# Editing a minibinder against a YciI family protein

The target is a YciI family protein from Mucilaginibacter.

Target sequence: MQYIVTGYDFTDEGAVQRRLNVRPHHLDFARATKAAGNLISAAAILNEEGNAVGSVMFLQFETEEELNAWKSAEPYVTQGVWETVDVKPARVADL

Starting binder sequence: MSEELKEILDLVLEIIEAMLEKVKNSPIESPIKTLLINFLELIQEFIKEKKNNPDEDSDEEEIKTTLKFYLKFIFAIFKMFMKELEEEEEEEEQ

This is the structural model for those sequences.
Amino acid sequence: MQYIVTGYDFTDEGAVQRRLNVRPHHLDFARATKAAGNLISAAAILNEEGNAVGSVMFLQFETEEELNAWKSAEPYVTQGVWETVDVKPARVADL
Amino acid sequence: MSEELKEILDLVLEIIEAMLEKVKNSPIESPIKTLLINFLELIQEFIKEKKNNPDEDSDEEEIKTTLKFYLKFIFAIFKMFMKELEEEEEEEEQ
């Protein structure tokens, strides 16, 4: 099953720096997610000034339970970068 | 928590701790090594939390599913690390 996972950053004064501090761990985790076959694509969501304010990830798992396990380990979740996480089932185009 | 699950958690924890010791003692310093250590520690904390909170109302199937996924995921990271070790050894021999 494929999913669109959208993380929306916190908006407190420390949120931007927290994302920057955690980003190396997030990228390493994304690289592992790709190596495990679960990552299709990912992008930062930018505001009008070009600053990251969220993330979108196209993922695939055998079950939603596996997605939930993955999400529980995601550094942007565990270290408080994403305030909310939206999960939608998806069919990613085969291009 | 069932006695079977407790035994599985104990065995996996022992394996994770042995892997942590071996990986930390590797002479390689790399982002892949750091990722492997961080994820092994995540699994270690997951197991310890479940053992310290053995409420029989907990979702044993959720615990098993999470652990199974984490073990598959760590295996992918471990393969990345082993490829890095092999490449480093080949470069040193030349």

Every structure and every change in binding described here is a computed prediction, not a measurement.

## 1. Arginine in place of Tyr70

Relative to the starting design, our first running best, arginine in place of Tyr70 makes a far poorer predicted binder. The binder's Tyr70, on helix 3, rests against target Ala69 and hydrogen-bonds to its backbone. With arginine, the binder cannot be placed reliably on the target, so there are no new contacts to inspect. A flexible, charged chain is probably a poor substitute for a ring lying over a small nonpolar residue. Tyr70 stays.

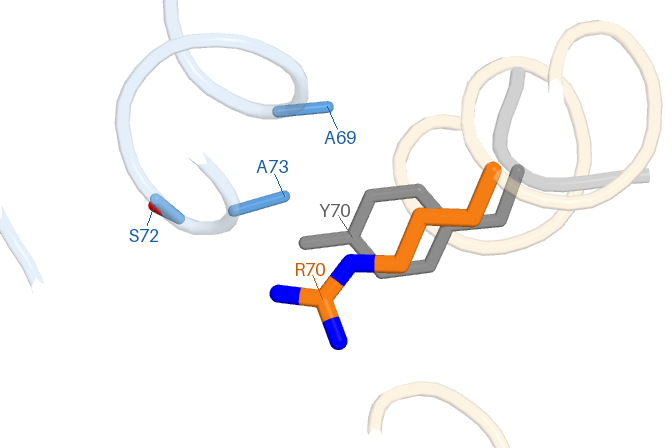
Arginine (new, orange) in place of Tyr70 (old, gray), with the variant laid onto the earlier pose and target Ala69, Ser72 and Ala73 in blue. Only one of the repeated predictions is pictured each time, with dashes for its possible hydrogen bonds; the text goes by what most predictions agree on, which may be fewer bonds.

## 2. Aspartate in place of Asn38

With aspartate in place of the binder's Asn38, predicted binding stays about where it is. This helix 2 asparagine only grazes target His25, and the aspartate makes no lasting contact. The two side chains are similar in size, and a new negative charge seems to matter little at a position so loosely engaged. The edit is not carried forward.

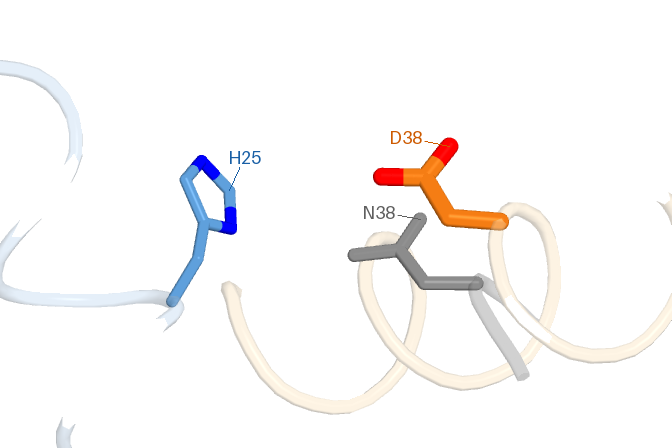
Aspartate in place of binder Asn38, shown with target His25.

## 3. Lysine in place of Leu35

The edit is lysine in place of Leu35, and the binder's modelled hold on the target becomes far looser. The leucine, on helix 2, lies against Asp28 and Ala32 of a target helix, whereas the variant has no dependable bound arrangement. Lysine might look like a natural partner for that aspartate, but a nearby opposite charge does not guarantee a salt bridge. Losing leucine's nonpolar packing likely costs more than any attraction repays. Leu35 is kept.

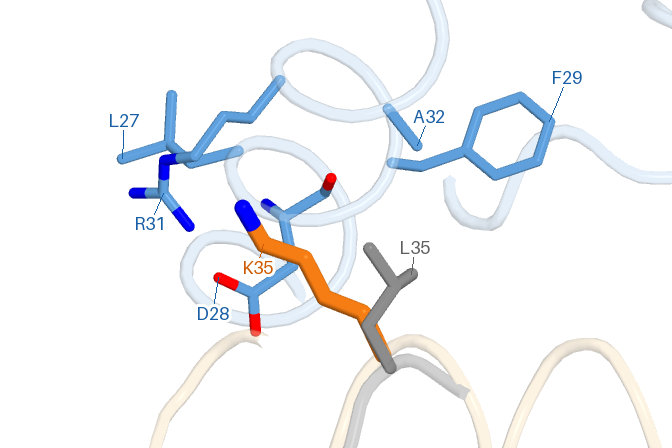
Lysine in place of Leu35, laid onto the earlier pose, with target Asp28, Phe29, Arg31 and Ala32.

## 4. Lysine in place of Phe69

Lysine in place of Phe69 is predicted to weaken binding. From helix 3, the phenylalanine reaches target Phe61, Glu66, Ala69 and Trp70, a largely nonpolar group with one acidic member. How the lysine variant would sit is uncertain. One plausible explanation is that its charged tip would have to shed water to fit among the aromatic rings, a cost that Glu66 may not offset. The running best is unchanged.

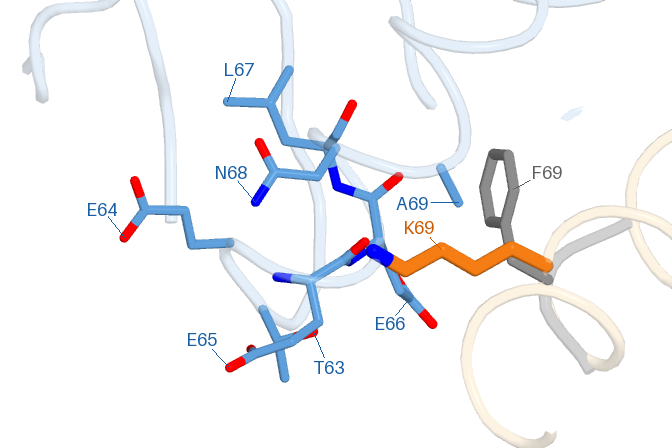
Lysine in place of Phe69, laid onto the earlier pose, with the target stretch from Thr63 to Ala69.

## 5. Lysine in place of Tyr70

Applied to the running best, lysine in place of Tyr70 strongly disfavors predicted binding. It removes the side chain that covers target Ala69 and bonds to its backbone, and no trustworthy complex emerges. Lysine and arginine thus fare alike here, which suggests that this spot suits tyrosine's flat ring and hydroxyl better than a long cation. These variants cannot separate the loss of tyrosine from the arrival of charge. Tyr70 remains.

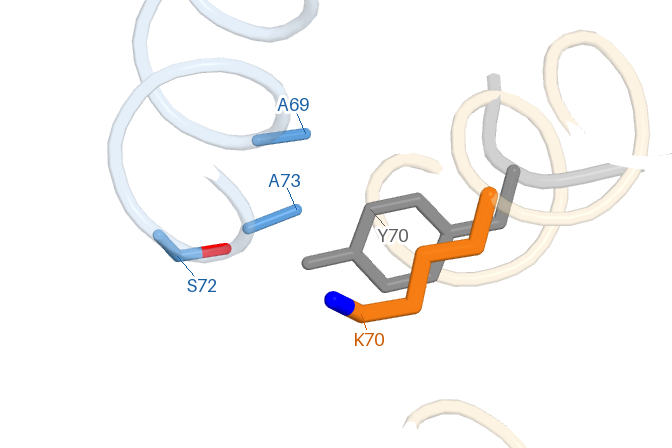
Lysine in place of Tyr70, shown with target Ala69, Ser72 and Ala73.

## 6. Tyrosine in place of Lys72

Compared with the running best, tyrosine in place of Lys72 is expected to give a much poorer binder. The helix 3 lysine forms a salt bridge with target Glu66, and the variant finds no convincing position on the target. Tyrosine cannot supply the positive charge, and its rigid ring may be hard to accommodate where a flexible chain fits. Either could account for the loss, and the edit is dropped.

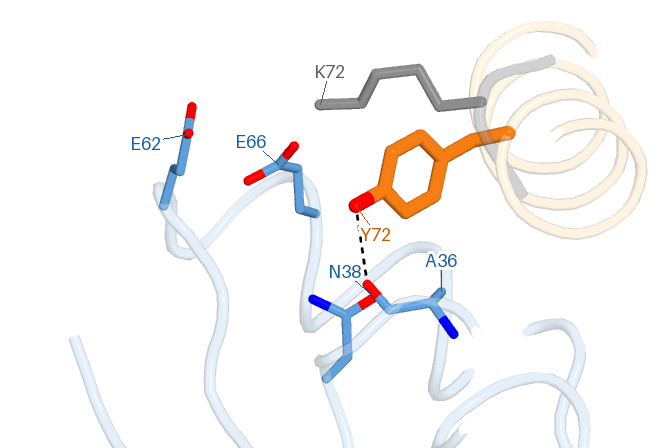
Tyrosine in place of Lys72, shown with target Ala36, Asn38, Glu62 and Glu66.

## 7. Leucine in place of Phe69

With leucine in place of Phe69, computed binding stays roughly level. Leucine still meets target Ala69 and Trp70 but no longer reaches Phe61 or Glu66, and the binder shifts. Its Asn38 gains a hydrogen bond to target Asp28, while its Phe39 and Lys72 settle against target Ala32 and Ala36, respectively. In exchange, binder Leu42 leaves target Ala73, and binder Tyr70 loses both its packing and its hydrogen bond with target Ala69.

The gains and losses appear to cancel, so a similar outcome can conceal a rearranged interface. The running best keeps Phe69.

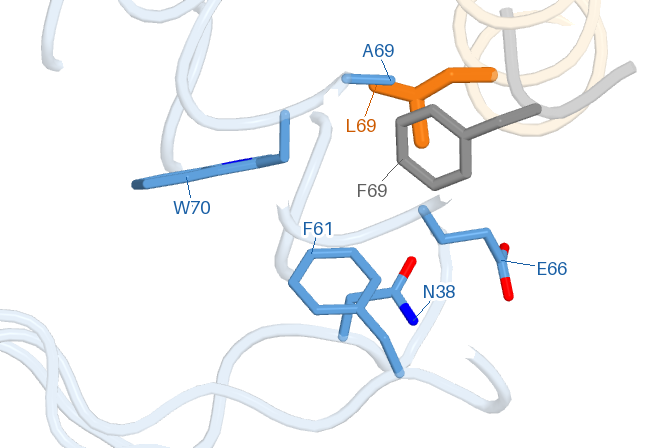
Leucine in place of Phe69, shown with target Asn38, Phe61, Glu66, Ala69 and Trp70.

## 8. Lysine in place of Glu62

Put lysine in place of Glu62, and the predicted hold is tighter. The binder's glutamate, on helix 3, has no stable contact with the target, whereas lysine lies against target Glu65. No salt bridge is modelled, but reversing the charge plausibly turns a repulsion into an attraction while adding some packing. Even a position that makes no contact can be close enough to matter. This variant becomes the running best.

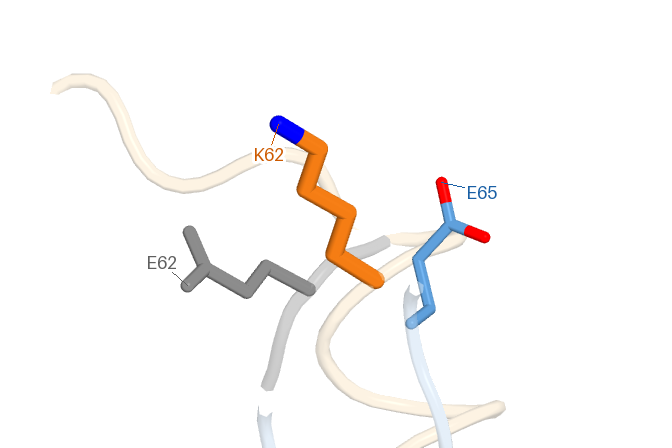
Lysine in place of binder Glu62, shown with target Glu65.

## 9. Isoleucine in place of Phe73

Isoleucine in place of Phe73 is predicted to strengthen binding greatly. The helix 3 phenylalanine touches target Phe29, Ala32, Thr33, Ala36 and Trp70. Isoleucine retains only Phe29, and binder Ala76 also parts from target Ala36. On helix 2, however, binder Pro31, Ile32 and Thr34 now meet target Pro24, Asp28 and His25, respectively.

A reasonable inference is that the bulky ring props the proteins apart, and a more compact nonpolar side chain lets the neighbouring helix close in. A residue with many contacts is not necessarily the best fit. Ile73 joins Lys62 in the running best.

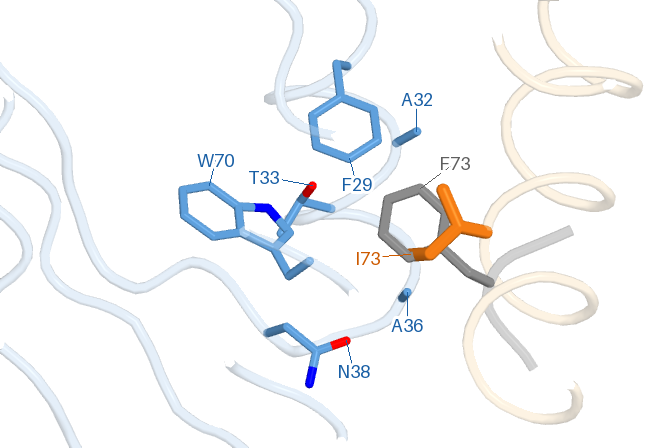
Isoleucine in place of Phe73, shown with target Phe29, Ala32, Thr33, Ala36 and Trp70.

## 10. Lysine in place of Leu42

Introduced into the running best, lysine in place of Leu42 disfavors modelled binding. The helix 2 leucine rests on target Ala73. Lysine keeps that contact, touches target Ser72 and hydrogen-bonds to its backbone. Meanwhile, binder Tyr70 trades its hydrogen bond to the backbone of target Ala69 for one to Ser72, and binder Thr66 loses contact with Ala69. The new polar bonds compete with water and may not repay the disturbance around Ala69. Leu42 stays.

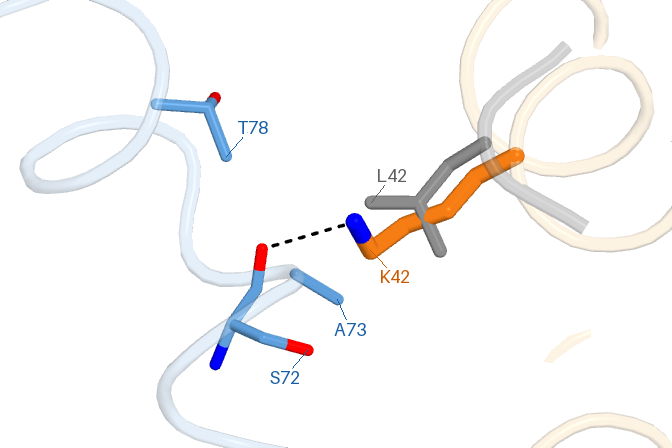
Lysine in place of Leu42, shown with target Ser72, Ala73 and Thr78.

## 11. Glutamine in place of Leu35

Against the running best, glutamine in place of Leu35 yields a far poorer predicted binder. Leucine at this stage sits on target Asp28 and Phe29. Glutamine touches target His25 instead, and binder Ile73 picks up target Ala32. Glutamine is uncharged, so charge alone cannot explain why both it and lysine do badly here. The shared problem is more likely the loss of a branched, nonpolar side chain against the target helix. The edit is set aside.

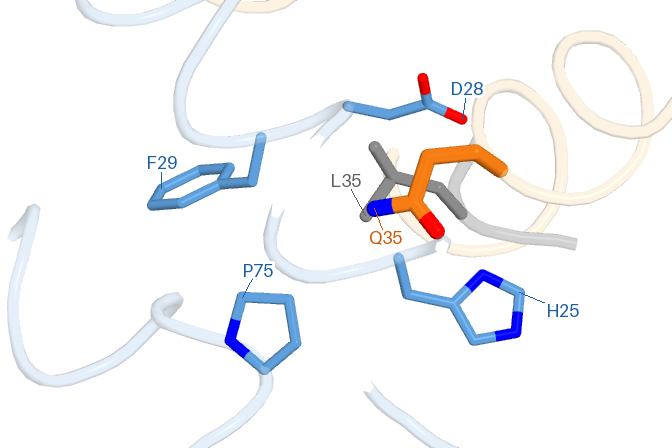
Glutamine in place of Leu35, shown with target His25, Asp28, Phe29 and Pro75.

## 12. Valine in place of Ile73

With valine in place of Ile73, predicted binding goes down. Both side chains touch target Phe29, so the contacts alone do not explain the difference. Valine is one carbon smaller and may fill the space less snugly. Taken with the phenylalanine result, this points to a preferred size and shape, since shrinking the side chain further does not help. Ile73 is retained.

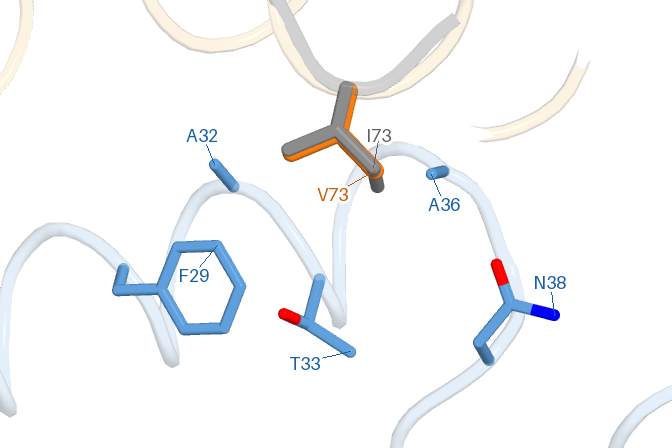
Valine in place of Ile73, shown with target Phe29, Ala32, Thr33, Ala36 and Asn38.

## 13. Alanine in place of Leu42

The edit is alanine in place of Leu42, and the computed grip is much looser. Leucine reaches target Ala73, while alanine keeps no consistent contact with the target. Its lone methyl group is probably too short to span the gap. Lysine, which does reach, also falls behind leucine, so both length and nonpolar character seem to count. The running best keeps Leu42.

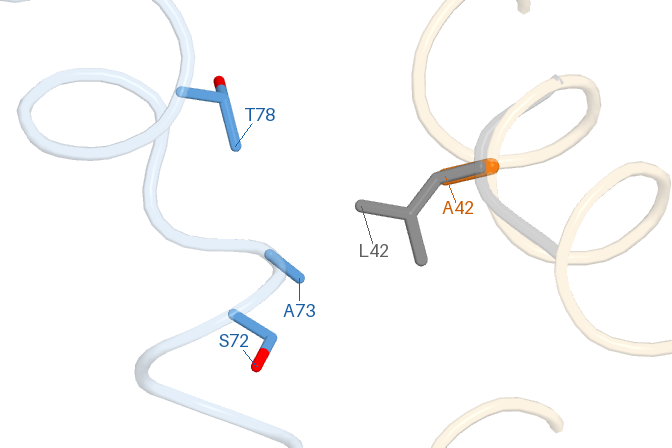
Alanine in place of Leu42, shown with target Ser72, Ala73 and Thr78.

## 14. Arginine in place of Ile32

Arginine in place of Ile32 is predicted to strengthen binding. The helix 2 isoleucine lies against target Asp28, and arginine preserves that contact while adding a salt bridge. Elsewhere, binder Leu35, Tyr70 and Ile73 gain contacts with target His25, Ala73 and Ala32, respectively. The new positive charge also comes near target Arg31, but the salt bridge and extra packing apparently outweigh that repulsion. Arg32 is carried into the running best.

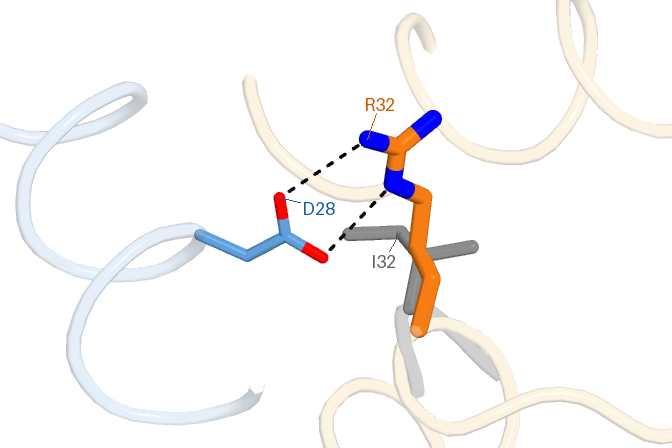
Arginine in place of Ile32, shown with target Asp28.

## 15. Glutamine in place of Phe69

Applied to the running best, glutamine in place of Phe69 is about neutral for predicted binding. Glutamine keeps the contacts with target Phe61, Glu66 and Ala69, gives up Trp70, and hydrogen-bonds to target Asn38. Binder Lys72 loses its own bond to that asparagine and its contact with target Ala36. Binder Tyr70 switches its hydrogen bond from the backbone of target Ala69 to Ser72, while binder Thr65 and Ile73 gain target Glu66 and Thr33, respectively.

As with leucine, the exchanges seem to balance, suggesting that an aromatic ring is optional here. Phe69 stays.

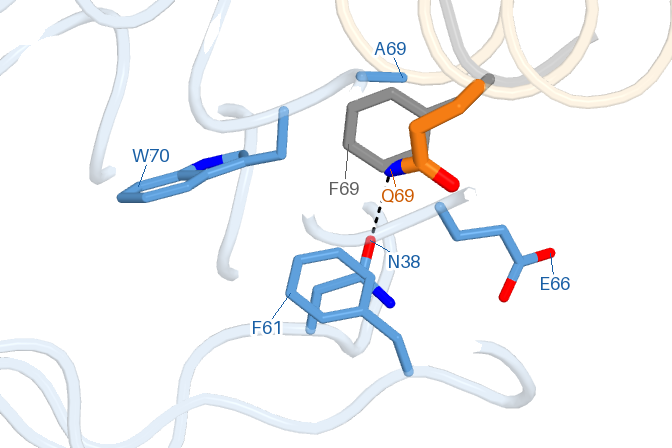
Glutamine in place of Phe69, shown with target Asn38, Phe61, Glu66, Ala69 and Trp70.

## 16. Leucine in place of Ile77

Relative to the running best, leucine in place of Ile77 is expected to give a roughly equivalent binder. Either side chain extends from helix 3 onto target Ala32. They are nonpolar isomers that differ in where they branch, and this small contact appears indifferent to the distinction. The edit is not adopted.

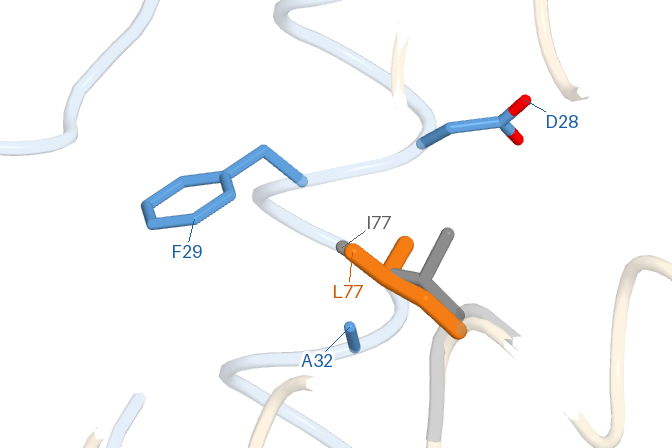
Leucine in place of Ile77, shown with target Asp28, Phe29 and Ala32.

## The resulting design

The best design overall is variant 14, which carries arginine in place of Ile32, lysine in place of Glu62 and isoleucine in place of Phe73. It is predicted to bind far better than the starting design, and its interface is modelled with confidence.

Final binder sequence: MSEELKEILDLVLEIIEAMLEKVKNSPIESPRKTLLINFLELIQEFIKEKKNNPDEDSDEEKIKTTLKFYLKIIFAIFKMFMKELEEEEEEEEQ

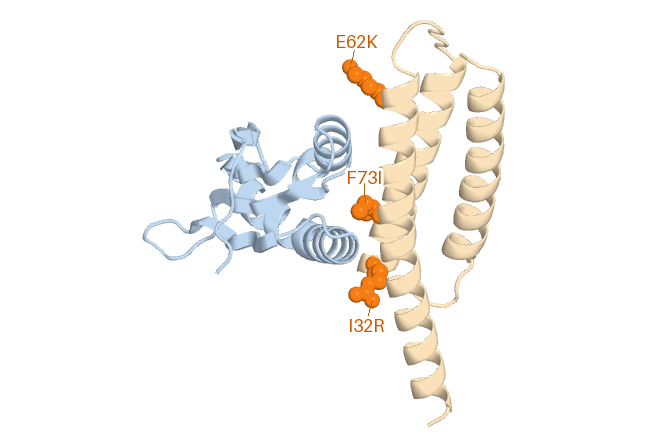
The whole final complex, with the target pale blue, the binder pale orange and the side chains that differ from the start as orange spheres.

## What this target wants from a binder

The predictions favor nonpolar packing from binder helices 2 and 3. Leu35 covers target His25, Asp28 and Phe29, Leu42 reaches target Ala73, and Ile73 suits target Phe29 and Ala32 better than phenylalanine or valine does. Binder Tyr70 supplies both a ring and a hydrogen bond at target Ala69.

Around that packing, they favor positive side chains near the target's acids: binder Arg32 at target Asp28, and binder Lys62 at target Glu65. Lysine is also preferred to tyrosine at binder position 72, where it starts paired with target Glu66 and ends hydrogen-bonded to target Asn38. Binder position 69 is more forgiving, accepting phenylalanine, leucine or glutamine, and positions 38 and 77 tolerate the conservative edits tried.

On the binder, the predictions argue against positive charges at positions 35, 42, 69 and 70, glutamine at 35, and trimming Leu42 or Ile73 to something shorter.